Biochemist: The target is a monooxygenase from Bauldia sp., possibly a single domain of it: MRQTICFTIPLLPGATDVDRDEMLACWRGDRATQHRASRARHGITREATWIQQTPMGDVAIVLLESDDLAASLSGIAASDEPFDAWFRSHVKTVHGVDLAAGMHLPEQILDYAA

The starting binder is a nanobody, numbered sequentially: QVQLQESGGGLVQAGGSLRLSCAASGTDFSSKVAGWYRQAPGKEREFVATITSDGGTNYADSVKGRFTISRDNAKNTVYLQMNSLKPEDTAVYYCAVFEYGGYLIAYWGQGTQVTVSS

Backbone model:
């Protein structure tokens, strides 16, 4: 049964360009291969990230899908694989958030599909 | 309650060096991201550098290779070593500490002036 979440994480002031560049790098080349392997390893079937500018600062908006989202998130939080360790370090750098400590997931209040 | 005090600013010739310090009180500094930002007259405040609780760093492109951010958690202090200074680096430099509680909370110091003469 597919689970979907979508949530925001504020970007530290000045971190937007780093986040954009590192996430765009995941679209091509060796980074894309590493990213795809990571998400397959943790059962993530879809991942999308947006950056939105707001008067209160920039935010990243993240969508994730998985058949077992709790297992997927805990796997990324605990993994010793090089890409996963890099990803946690990247999140600390641009958001100041430690993924190993976990996070509260948002409540879905509407789901329409045509 | 949270107080940040910058020091180390001043007048320096182009090519020179300065080291800025920022002492924090009223917060658990060791667990938080700290950073340096600057504002030149008539311009928006701009990002210079940040350092995470475990030492990860991020720099603006305009200062990479010339500036180094560091922290001493025992002294609740963040530093900015500024080398190869240029007139374009002239600004008021602000220390910041960031806290998450479901949203980003930023604490700012009062600023220290850095003036680089040509």
């Amino acid at each position: 049964m597919r689970q979907t979440i979508c949530f925001t994480i504020p970007l530290l002031p000045g971190a937007t360009d780093v986040d954009r560049d590192e996430m765009l790098a995941c679209w091509r080349g060796d980074r894309a291969t590493q990213h795809r392997a990571s998400r397959a390893r943790h059962g993530i079937t879809r991942e999308a990230t947006w950056i939105q500018q707001t008067p209160m600062g920039d935010v990243a908006i993240v969508l994730l899908e998985s058949d077992d989202l709790a297992a997927s998130l805990s796997g990324i939080a605990a993994s010793d694989e090089p890409f996963d360790a890099w990803f946690r370090s990247h999140v600390k750098t641009v958001h100041g958030v430690d993924l190993a400590a976990g996070m509260h997931l948002p409540e879905q209040i509407l789901d329409y599909a045509a | 309650q949270v107080q940040l005090q910058e020091s180390g600013g001043g007048l320096v010739q182009a090519g020179g060096s300065l080291r800025l310090s920022c002492a924090a009180s009223g917060t658990d500094f060791s667990s938080k991201v700290a950073g340096w930002y600057r504002q030149a007259p008539g311009k928006e405040r701009e990002f210079v550098a940040t350092i995470t609780s475990d030492g990860g760093t991020n720099y603006a492109d305009s200062v990479k290779g010339r500036f180094t951010i560091s922290r001493d958690n025992a002294k609740n202090t963040v530093y900015l070593q500024m080398n190869s200074l240029k007139p374009e680096d002239t600004a008021v430099y602000y220390c910041a500490v960031f806290e998450y509680g479901g949203y980003l909370i930023a604490y700012w110091g009062q600023g220290t002036q850095v003036t680089v003469s040509s």

Structural biologist: The structures and outcomes here are all computed; none comes from a binding measurement.

Biochemist: Would D54Q, in the binder's CDR2, help or hurt the interaction?

Structural biologist: It is predicted to hurt. Asp54 packs against the target's Lys92 and forms a salt bridge with it, whereas the glutamine variant cannot be placed reliably. Removing the only acid paired with that lysine is the likely cost. The starting design remains the reference, our best so far.

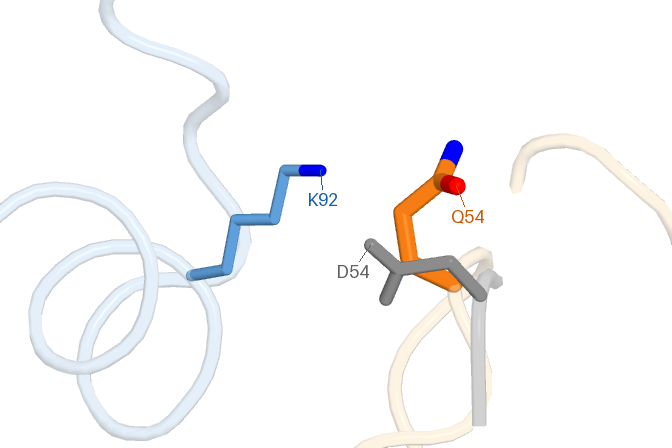
D54Q near Lys92, overlaid on the earlier design's pose, with the old side chain gray, the new one orange and target residues blue. Throughout, dashed lines are the polar contacts of just the one model drawn; the text follows the consensus of the predictions, so the two can differ.

Biochemist: What would you expect S53D, next door, to do to binding?

Structural biologist: Probably strengthen it greatly. Ser53 has no consistent contact, but Asp53 lies against the target's Lys92 and forms a salt bridge, apparently giving that positive charge a well-placed partner. This variant becomes the reference.

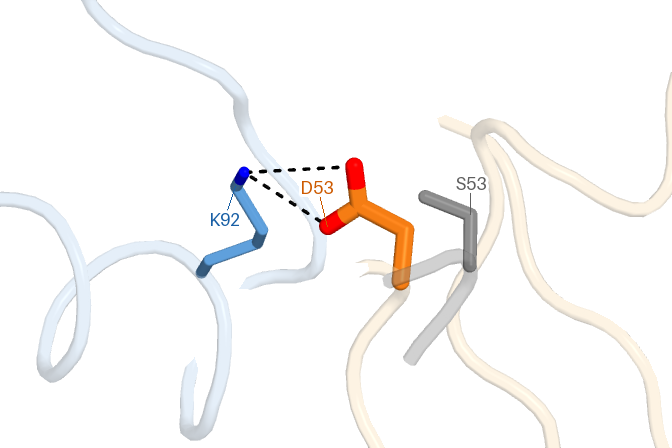
S53D beside the target's Lys92.

Biochemist: Does L104I, in CDR3, improve binding, or is it a liability?

Structural biologist: It's a large predicted liability, so Leu104 stays. Leucine rests on the target's Pro10 and Leu12. Isoleucine keeps both and adds Leu11, while the binder's Tyr100 loses contact with Pro10. Those contacts hardly explain so large a decline; branching close to the backbone may fit poorly here.

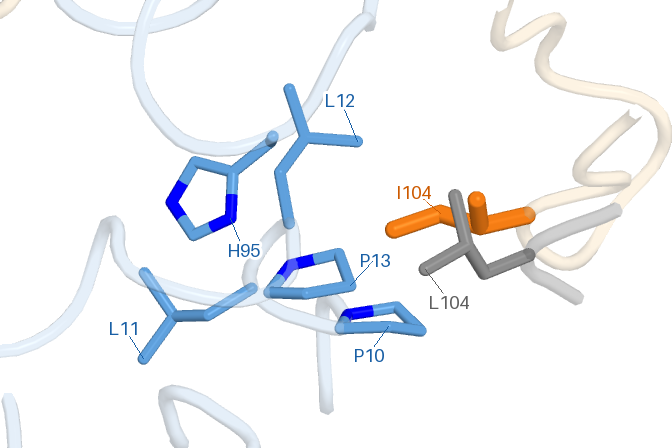
L104I with target residues Pro10, Leu11, Leu12, Pro13 and His95.

Biochemist: Can F98Y, also in CDR3, be regarded as beneficial?

Structural biologist: No, it is predicted to be strongly detrimental. Phe98 packs against the target's Leu12 and Pro13, and with tyrosine there is no dependable model of the complex. The added hydroxyl may crowd this nonpolar patch or lack a hydrogen-bond partner.

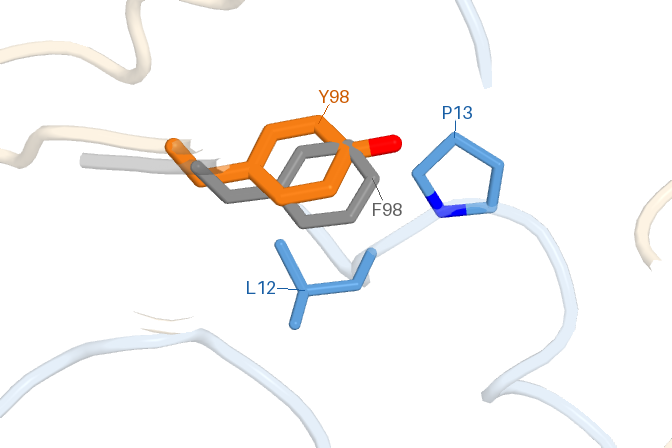
F98Y beside the target's Leu12 and Pro13.

Biochemist: What is the net effect of giving the reference F98M instead?

Structural biologist: A large predicted loss. The ring's packing on the target's Leu12 and Pro13 gives way to an uncertain binding arrangement. Methionine is hydrophobic too, but its flexible chain presumably cannot supply the same broad, rigid surface.

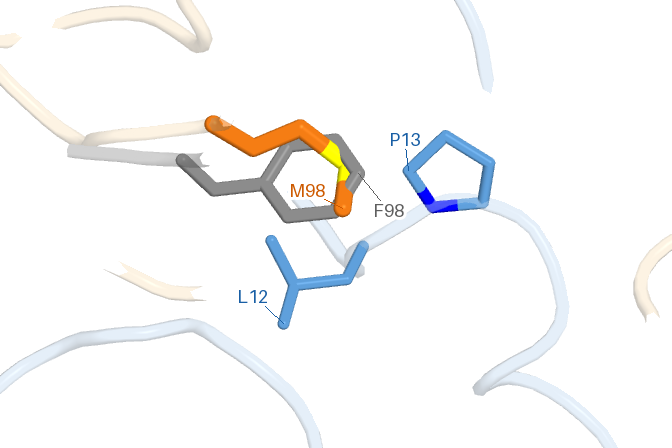
F98M with target residues Leu12 and Pro13.

Biochemist: If we introduced L104M, should we expect the binder to improve?

Structural biologist: No, expect no meaningful change, and the reference keeps leucine. Methionine preserves the contacts with the target's Pro10 and Leu12 and also reaches Pro13. The binder's Tyr100 again loses Pro10, so that loss alone is unlikely to explain the isoleucine result. Like leucine, methionine has no branch next to the backbone, which may be what matters.

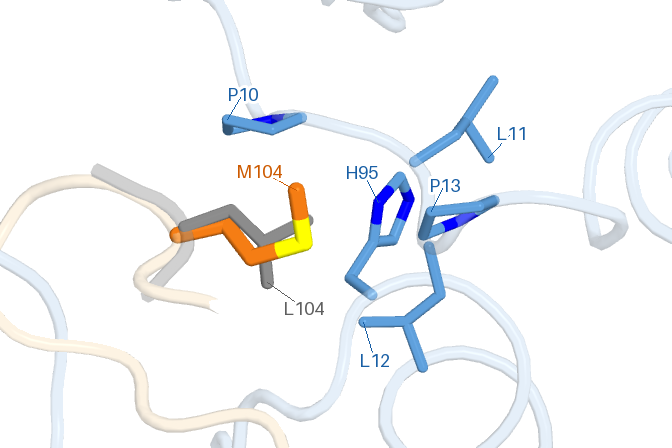
L104M among target residues Pro10, Leu11, Leu12, Pro13 and His95.

Biochemist: Would V33D, in CDR1, help or hurt?

Structural biologist: Hurt badly, according to the prediction. Val33 sits against the target's Leu12, while the aspartate variant finds no convincing placement. A carboxylate pressed against leucine would give up water without gaining a partner, which plausibly explains the decline.

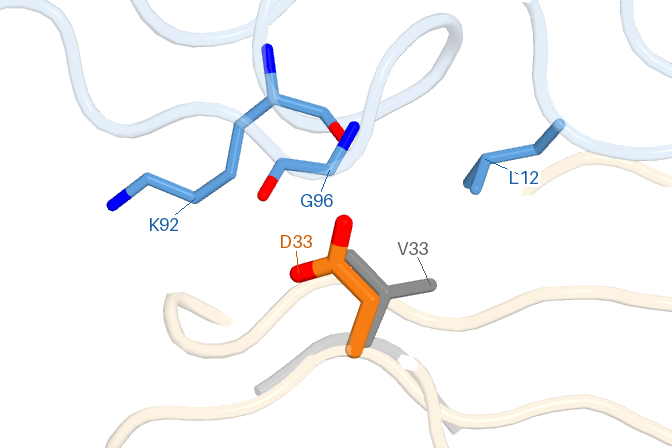
V33D overlaid on the earlier design's pose, near the target's Leu12, Lys92 and Gly96.

Biochemist: What should F98I do to the strength of binding, if anything?

Structural biologist: Probably weaken it severely. Phenylalanine covers the target's Leu12 and Pro13, but isoleucine leaves the binder's position unresolved. Its shorter, branched shape seems a poor substitute for a flat ring.

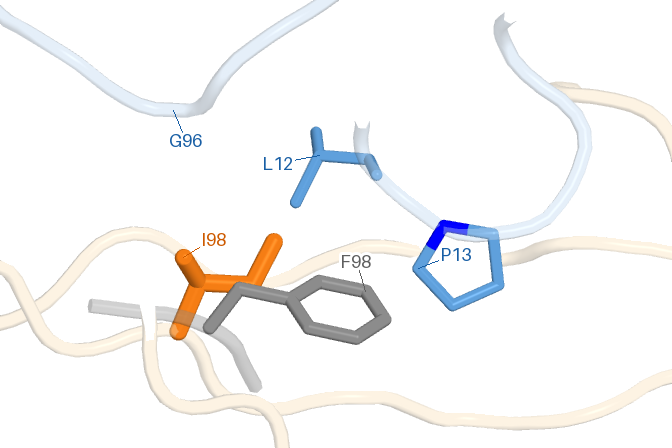
F98I with the target's Leu12, Pro13 and Gly96.

Biochemist: And is F98V an improvement or a liability?

Structural biologist: A major predicted liability, again without a trustworthy complex. Valine is smaller still and probably cannot span the target's Leu12 and Pro13. Together, the replacements here suggest a need for both the ring's shape and its nonpolar edge. Phe98 stays.

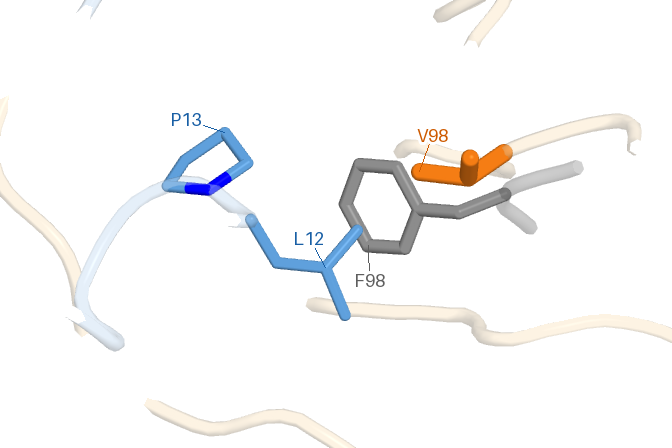
F98V near the target's Leu12 and Pro13.

Biochemist: Can T52K, D54E and N58I in CDR2, combined with Y100D in CDR3, be considered beneficial?

Structural biologist: No, the set is predicted to be very detrimental and is dropped. In the reference, Thr52 packs on the target's Lys92 and Thr93, and Tyr100 on Pro10 and Val97, while Asp54 and Asn58 make only glancing contacts. The variant has no reliable bound arrangement. A lysine beside the target's Lys92, or an acid on a nonpolar surface, could be responsible, but this trial cannot separate them.

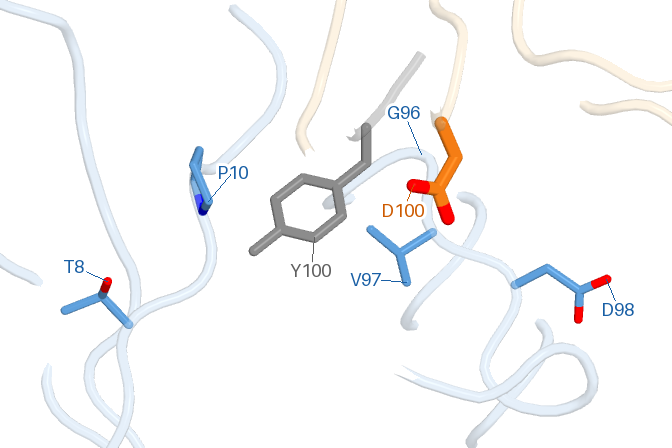
Y100D with target residues Thr8, Pro10, Gly96, Val97 and Asp98.

Biochemist: What is the net effect of N58L on its own?

Structural biologist: A predicted gain in binding. Asn58 only brushes the target's Gly14, Ala15, Val18 and Thr93, whereas leucine packs against Ala15, Val18 and Thr93. These helical residues offer methyl groups, which likely suit a hydrocarbon side chain better than a polar amide. Leu58 joins Asp53 in the reference.

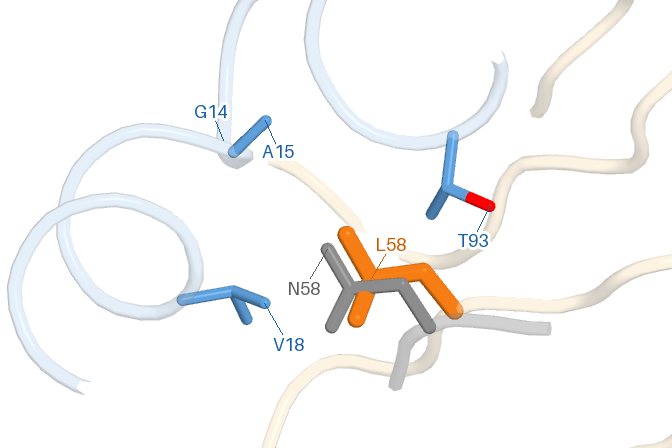
N58L with the target's Gly14, Ala15, Val18 and Thr93.

Biochemist: If we now reverted with D53S, should we expect an improvement?

Structural biologist: No, expect a decline. Asp53 packs on the target's Lys92 and pairs with its charge, while serine merely grazes it. The salt bridge seems to remain useful with Leu58 present, so Asp53 is retained.

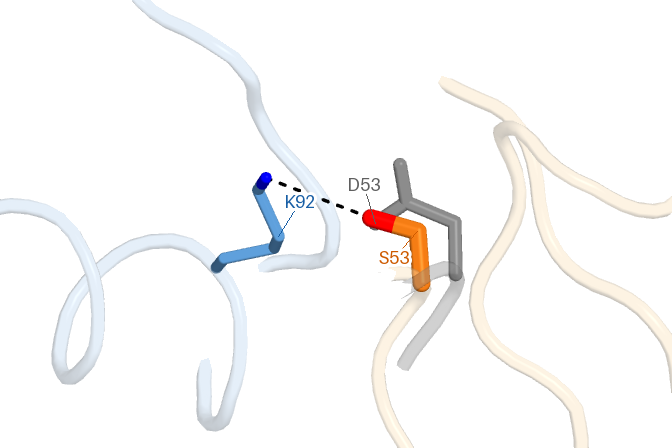
D53S beside the target's Lys92.

Biochemist: Would S31T, in CDR1, help or hurt?

Structural biologist: Neither, really, in the prediction. Serine and threonine both lack a lasting contact with the target, so the extra methyl group apparently has nothing to engage. The reference keeps Ser31.

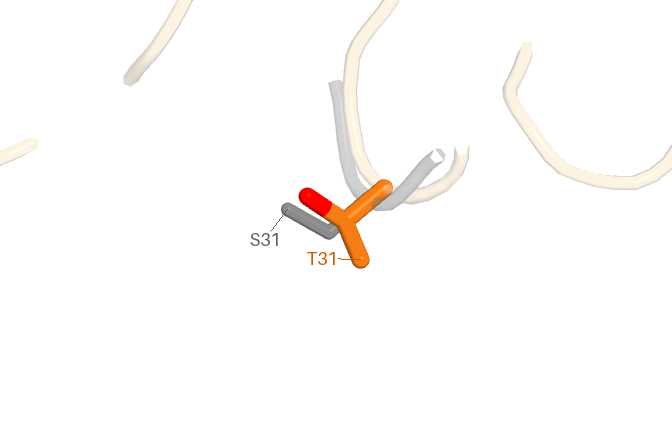
S31T, with no target residue close enough to be drawn.

Biochemist: What would you expect from V33T, D53E, L58Y and L104D together?

Structural biologist: Probably much weaker binding, so none is kept. In the reference, Val33 meets the target's Leu12, Asp53 pairs with Lys92, Leu58 covers Ala15, Val18 and Thr93, and Leu104 rests on Pro10 and Leu12. The variant cannot be positioned with any certainty. Three hydrophobic side chains become more polar and the acid lengthens; any of these could contribute.

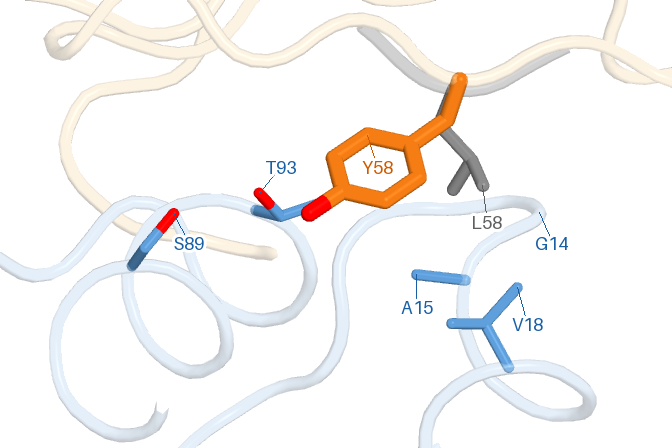
L58Y overlaid on the earlier design's pose, with the target's Gly14, Ala15, Val18, Ser89 and Thr93.

Biochemist: Does D54A, combined with G101I, I105K and A106E in CDR3, improve binding, or is it a liability?

Structural biologist: It improves predicted binding, and all four replacements enter the reference. Ala54 gives up the salt bridge that Asp54 makes with the target's Lys92. Positions 101 and 105 have no stable contact before or after, and Glu106 gains only a faint touch on the target's Pro13.

Elsewhere, the binder's Ser31 gains a backbone hydrogen bond to Lys92, and Val33 now packs against that lysine. The loops may be settling differently, but no single replacement can be credited. Unlike in the D54Q trial, Asp53 is present, which may make the acid at 54 dispensable.

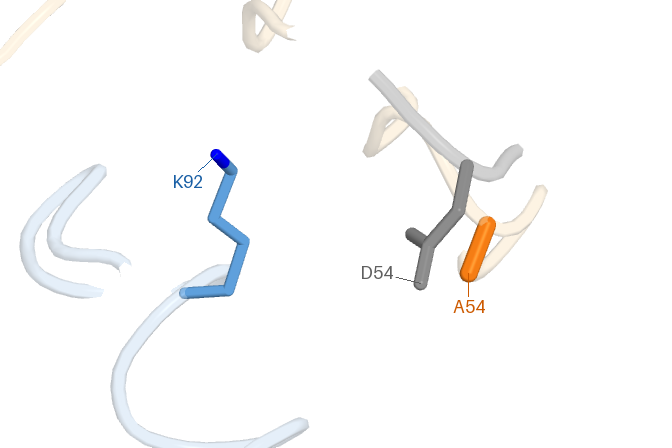
D54A near the target's Lys92.

Biochemist: Can the combination of T52E, F98Y, Y100Q and L104P be regarded as beneficial?

Structural biologist: No, it is predicted to be highly detrimental, and the reference stands. Thr52 normally meets the target's Lys92 and Thr93, while Phe98, Tyr100 and Leu104 together cover Pro10, Leu12, Pro13 and Val97. No credible complex emerges for the variant. F98Y is already very damaging alone in an earlier reference, so it may suffice; the other effects cannot be disentangled.

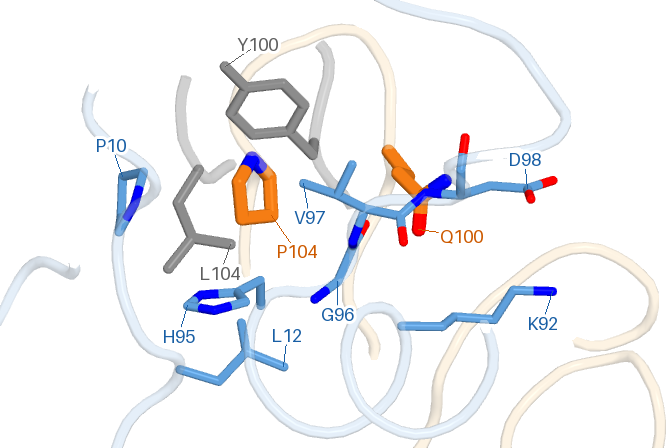
Y100Q and L104P with target residues including Pro10, Leu12, His95 and Val97.

Biochemist: Which design is best overall?

Structural biologist: The one carrying S53D, D54A, N58L, G101I, I105K and A106E. It is predicted to bind far better than the start, with a confidently modelled interface.

Its sequence is: QVQLQESGGGLVQAGGSLRLSCAASGTDFSSKVAGWYRQAPGKEREFVATITDAGGTLYADSVKGRFTISRDNAKNTVYLQMNSLKPEDTAVYYCAVFEYIGYLKEYWGQGTQVTVSS

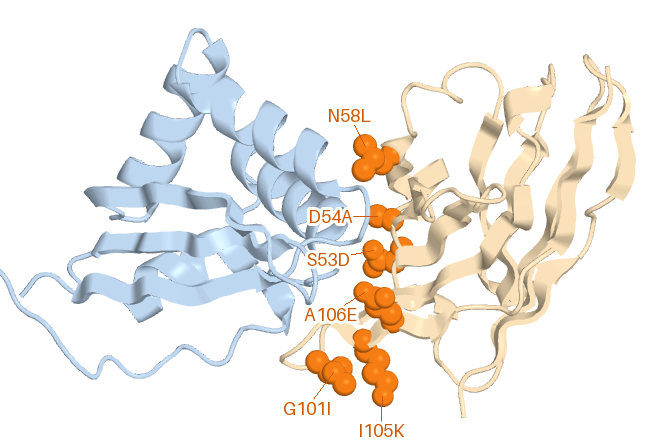
The whole final complex, with the target pale blue, the binder pale orange and side chains that differ from the start as orange spheres.

Biochemist: So what does this target want from a binder?

Structural biologist: The predictions favor well-shaped hydrophobic coverage of the target's Pro10, Leu12 and Pro13 loop. That means phenylalanine at binder position 98, a small nonpolar residue like Val33, and leucine at 104, with methionine tolerated. Tyr100 extends the coverage to the target's Val97. In the framework, Tyr37 packs on the target's Pro13 and hydrogen-bonds to its backbone, and Phe47 rests on Gly14, though neither is varied here.

On the helical side, they favor leucine at 58 against the target's Ala15, Val18 and Thr93, and an acid near Lys92. Aspartate at 53 beats serine in both comparisons, although the final model shows no steady contact for it; there, the binder's Ser31, Val33 and Thr52 hold the lysine.

They argue against replacing Phe98, even conservatively, against isoleucine at 104 or aspartate at 33, and against removing the only acid that pairs with the target's Lys92.